User: The target is a DUF3368 domain-containing protein from Cyanophyceae.

Target sequence: MNKIVINTSPLIVLFKSQLTYFLPQLFTEIIVPSRVWSEIVKAGKIDIASQQLPNSTWAKQVKVSEISSLILPWGIDCGESEVLTFALENNGYRAVIDDAAARKVAKSLNIPFMGTLGILILAKKQGLITSISEPIQALQEAGLWLSNDLIQLLKEQVKE

Starting minibinder: SRREELRELLREAAARLRRLRERYERGELSADEYDEYSDVVFEFLDAAAIIYGDGDLDDDDWAEFDRYRAELKREARAALRR

Reply: All structures and binding outcomes here are computed predictions, not measurements.

User: Binder D35 forms a salt bridge with target K107, and binder V40 sits against target L150, L153 and L154. Would D35K with V40E strengthen the grip?

Reply: No, the predicted grip is far weaker, and no reliable pose emerges. Charge repulsion at target K107 and an acid among leucines are both plausible causes.

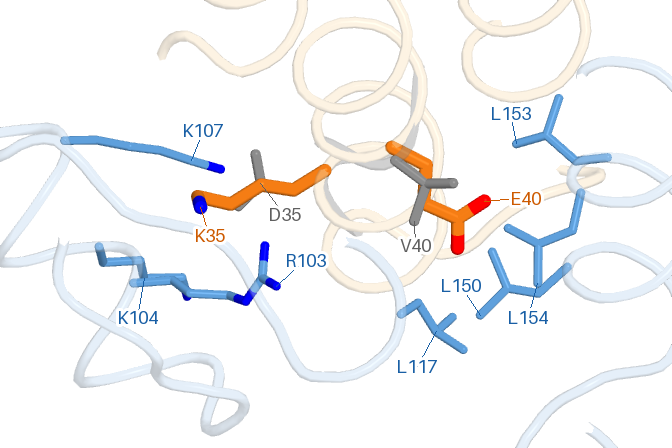
V40E and D35K laid onto the earlier pose, old side chains gray and new orange, with target residues including K107, L150 and L153 in blue. These views use one predicted model apiece and draw its polar contacts as dashes; the text follows the consensus of the predictions, so the two can differ.

User: Binder E43 pairs with target R103, touches M114, and hydrogen-bonds to the G115 and G118 backbone. Briefly: E43D and binding?

Reply: No predicted effect. The shorter acid loses the R103 and G118 bonds, perhaps offset by a new salt bridge from binder D46 to target R94.

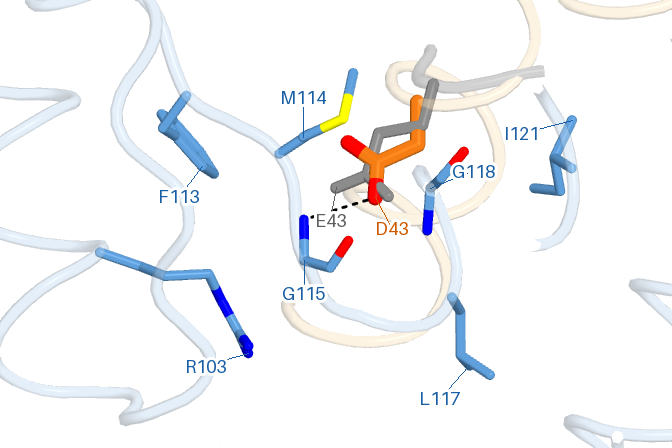
E43D beside target R103, M114, G115 and G118.

User: Binder Y37 hydrogen-bonds to target S147, V41 touches target L153, F44 meets target I121, Q157 and V158, and R77 lies against target K107. What's the binding outcome of Y37F, V41Q, F44W and R77E?

Reply: A large predicted reduction. F37 loses the hydrogen bond, Q41 bonds to target Q157, W44 adds target K125, and E77 only grazes K107. Binder E33 also nears target D149, a like charge. No single cause can be separated out.

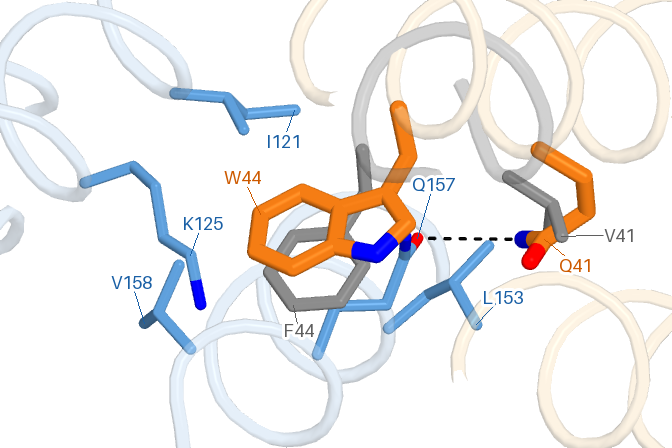
F44W and V41Q beside target I121, K125, L153 and Q157.

User: Binder E43 pairs with target R103, while K73, on helix 3, has no steady partner. Would E43D with K73R tighten the grip?

Reply: Yes, predicted binding strengthens, making this the working design. D43 keeps the R103 bridge, binder D46 pairs with target R94, and R73 rests against target K107 despite their like charges. Since E43D alone is neutral, K73R seems to help, at least alongside it.

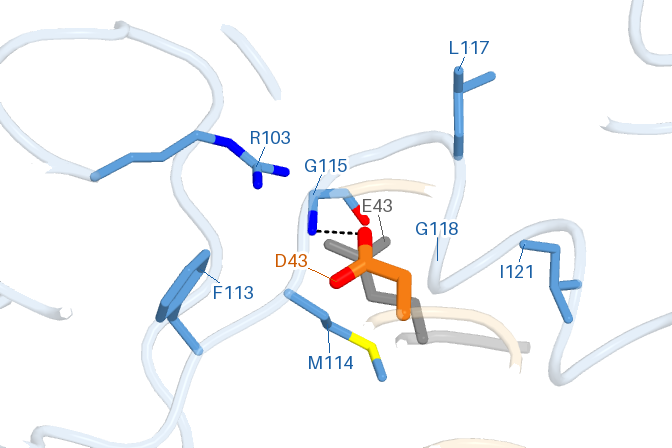
E43D with target R103, M114, G115 and G118.

User: Binder I50 rests on target N2 and L122. Briefly: I50T and binding?

Reply: It impairs predicted binding. Threonine only brushes those residues, and binder R19 loses its bridge to target E156. The smaller, more polar side chain probably gives up useful packing.

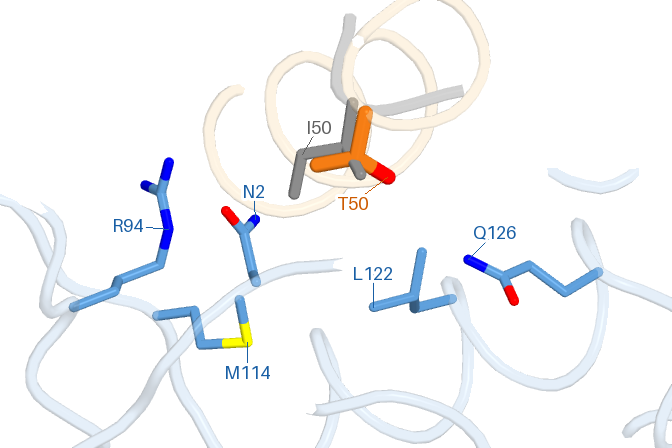
I50T beside target N2, L122 and Q126.

User: Binder R23 pairs with target D149, D35 with target K107, and D39 with target R103 and K107, while E36 skims target L150. What comes of R23M, D35E, E36D and D39I?

Reply: A large drop in predicted binding, with no dependable pose. Removing the charges at 23 and 39 rules out their salt bridges, a likely cause, though neither mutation is tested alone.

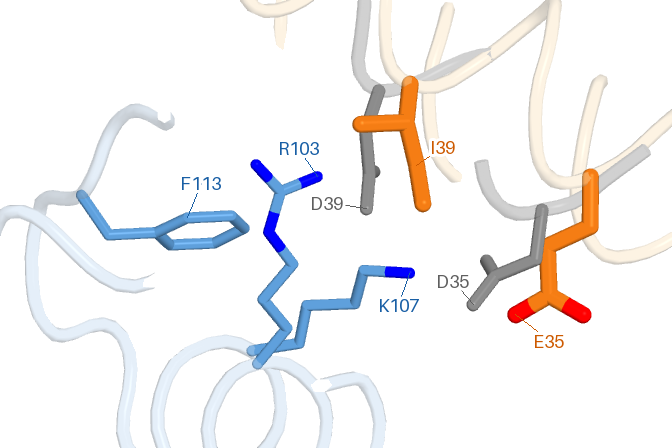
D39I and D35E beside target R103, K107 and F113.

User: Binder I51 lies against target K125 and Q126. Would I51T strengthen the grip?

Reply: Yes, modelled binding strengthens, and I51T joins the working design. T51 makes only glancing contact, while binder A47 settles against target I121. A polar group may suit the lysine and glutamine nearby better than a purely hydrophobic one.

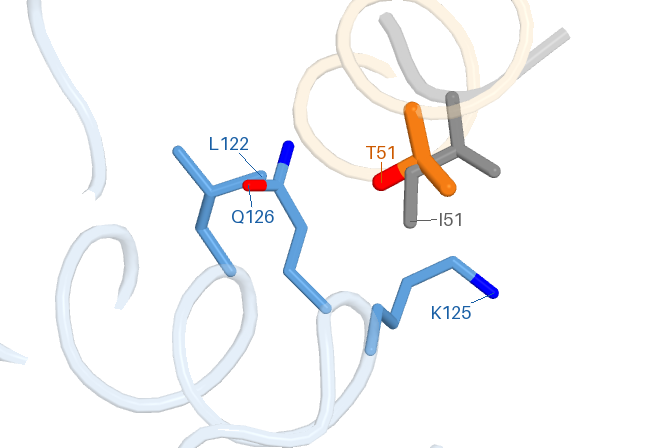
I51T beside target L122, K125 and Q126.

User: Neither binder L9, on helix 1, nor R69, on helix 3, steadily touches the target. Briefly: L9E with R69V?

Reply: No real effect on predicted binding, so neither is kept. E9 gains a salt bridge to target K125, but binder F44 loses target V158 and binder I50 loses target N2. These changes may cancel.

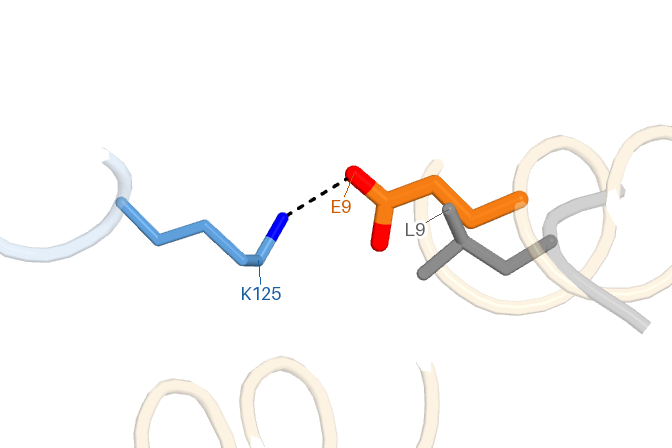
L9E beside target K125.

User: Binder F44 contacts target I121, Q157 and V158, D46 pairs with target R94, and L9 and A76 lack steady partners. What's the outcome of L9E, F44G, D46A and A76V?

Reply: A predicted improvement, and all four enter the working design. E9 pairs with target K125, G44 and A46 hardly reach the target, and V76 has no steady contact. Binder V40 gains a backbone hydrogen bond to target Q157, and binder D43 bridges to target R103. Losing the ring may let helix 2 seat better, although glycine usually destabilizes helices and no mutation can take sole credit.

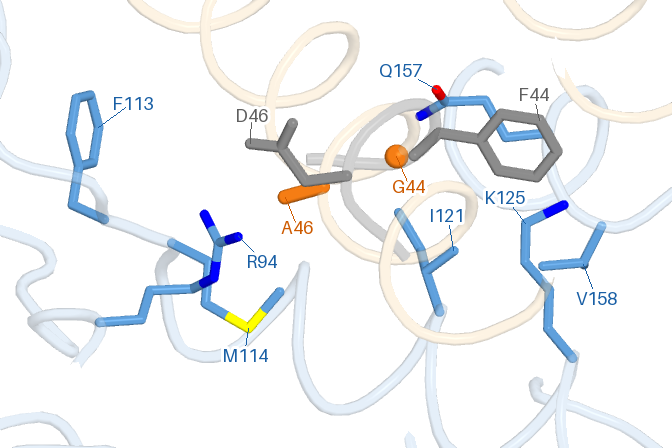
F44G and D46A beside target R94, I121 and Q157.

User: Binder R23 and D43 pair with target D149 and R103 respectively, V41 touches target L153, and G44 grazes target I121. Would R23H, V41I, D43I and G44Y strengthen binding?

Reply: No, the predicted grip weakens greatly. Y44 hydrogen-bonds to target K125 and Q157, but both salt bridges vanish, I41 leaves L153, and I43 lacks the bond to the target's G115 backbone. The losses probably outweigh anything the ring adds.

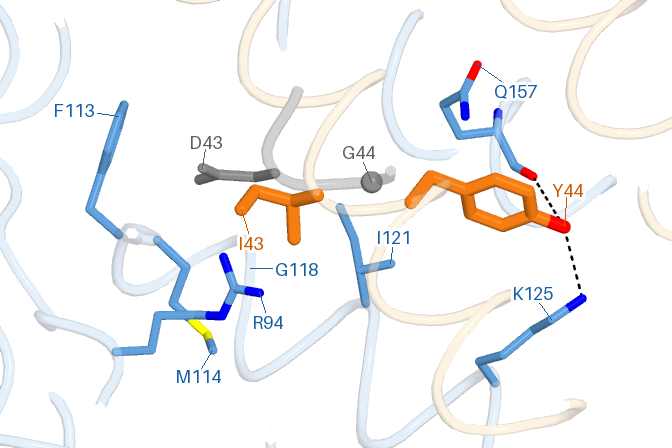
D43I and G44Y beside target M114, G118, K125 and Q157.

User: Binder E9 pairs with target K125. Briefly: E9D and binding?

Reply: No computed effect, so E9 stays. Aspartate makes the same salt bridge, suggesting that the flexible lysine accommodates either length of acid.

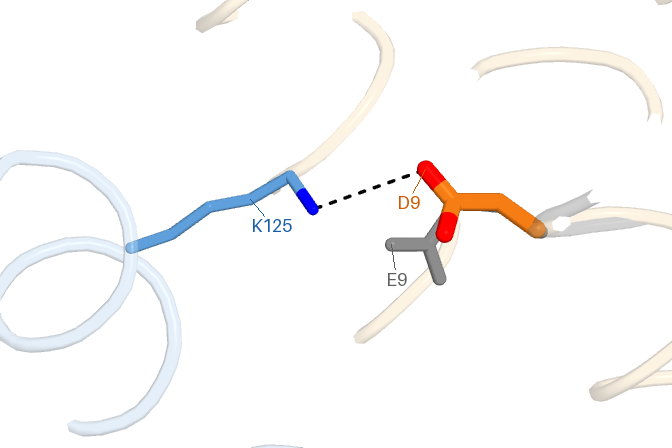
E9D beside target K125.

User: Binder A47 nestles against target I121 and L122, and binder I50 also meets L122. What's the outcome of A47L with I50Q?

Reply: A large reduction in predicted binding. L47 trades target I121 for M114, and Q50 trades target L122 for N2. Leucine may be too bulky here, or glutamine too polar to cover L122.

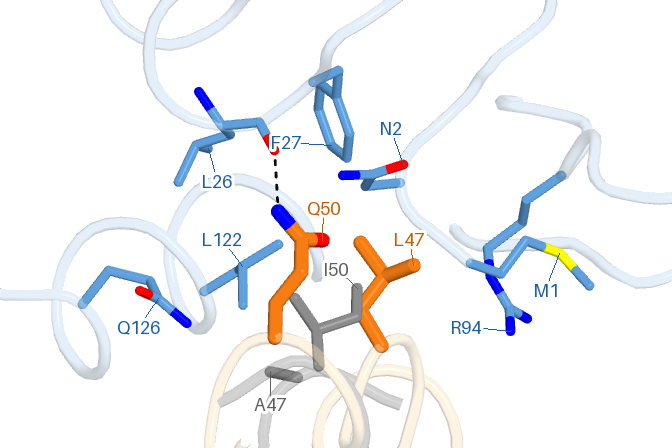
A47L and I50Q, with the old binder laid onto the new pose, beside target N2, R94 and L122.

User: Binder T51 lightly brushes target L122, K125 and Q126. Would T51Y strengthen the grip?

Reply: No, predicted binding stays roughly where it is, and T51 remains. Tyrosine leans on K125 and Q126 as isoleucine does, so polarity may matter more than size here.

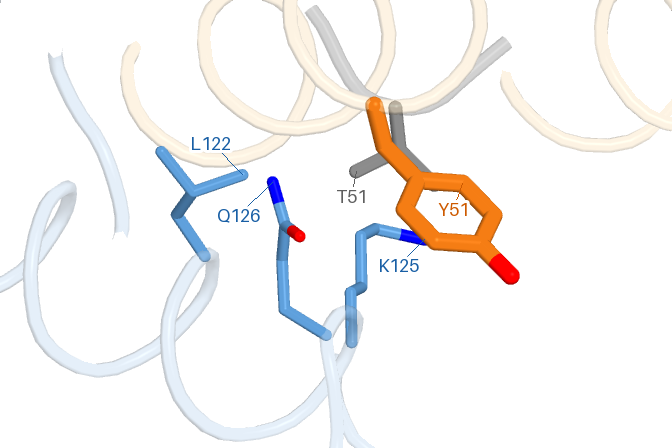
T51Y beside target L122, K125 and Q126.

User: Binder R16 hydrogen-bonds to the target's E156 backbone and Y37 to target S147, A47 touches target I121 and L122, and R26 has no steady partner. Briefly: R16L, R26A, Y37Q and A47V?

Reply: No net predicted effect, and none is kept. Both hydrogen bonds go, but L16 and Q37 reach target L153, V47 adds target G118, and A26 stays free. Extra packing may compensate.

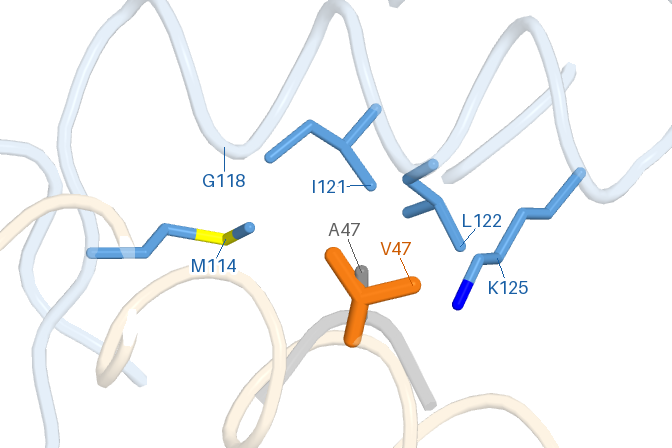
A47V beside target G118, I121 and L122.

User: Binder V41 rests on target L153. What's the binding outcome of V41T?

Reply: No meaningful predicted shift, so V41 stays. Threonine only skims L153, while binder A47 and T51 gain contact with target K125. The valine's packing appears dispensable.

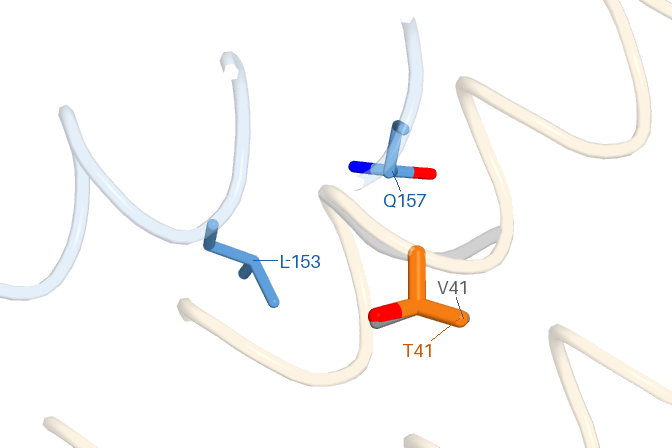
V41T beside target L153 and Q157.

User: Binder D39 pairs with target R103 and K107, I50 touches target L122, T51 grazes target K125, and R73 lies on target K107 and F113. Would D39E, I50T, T51H and R73W strengthen the grip?

Reply: No, modelled binding is about level, and the working design stands. E39 keeps both bridges, H51 meets K125, and W73 touches K107, which loses its bridge to binder D35. T50 holds L122 and hydrogen-bonds to target R94, perhaps explaining why it is tolerated in this round.

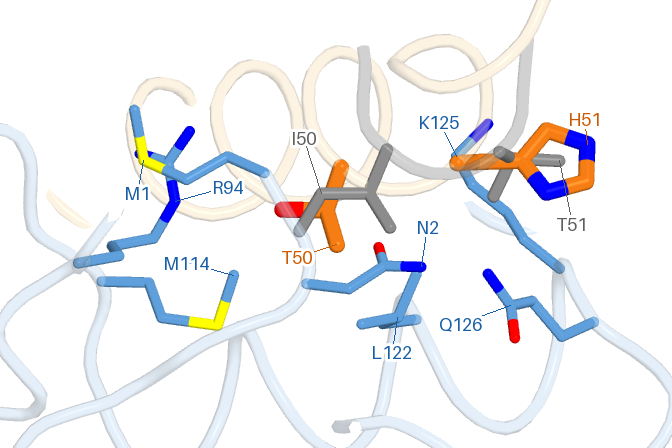
I50T and T51H beside target R94, L122 and K125.

User: Which design is best overall, and what does this target want?

Reply: The working design with L9E, E43D, F44G, D46A, I51T, K73R and A76V is predicted to bind far better than the start, with a confidently modelled interface.

Its sequence: SRREELREELREAAARLRRLRERYERGELSADEYDEYSDVVFDGLAAAAITYGDGDLDDDDWAEFDRYRAELRREVRAALRR

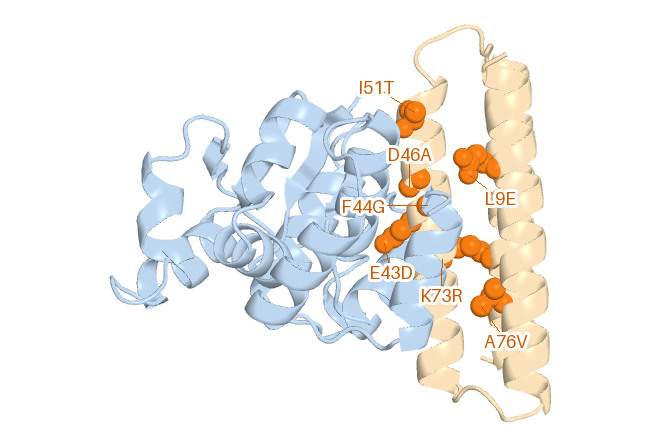
The whole final complex, target pale blue and binder pale orange, with side chains that differ from the start as orange spheres.

The predictions favor an interface carried by binder helix 2. Acids at 35, 39 and 43 face target K107 and R103, with D43 also bonding to the target's G115 backbone. Hydrophobic V40 covers target L150 and L153, while a small residue at 47 and isoleucine at 50 cover the target's I121 and L122 patch. A polar residue suits 51, and small residues at 44 and 46 do well as part of a combined change. From the flanking helices, binder E9, E12 and R23 pair with target K125, K159 and D149 respectively, and R73 adds packing.

The predictions disfavor I50T on its own, along with combinations that remove the acids at 35, 39 or 43, put a charge at 40, or place tryptophan or tyrosine at 44 or leucine at 47. Those combinations leave each mutation's share of the harm uncertain.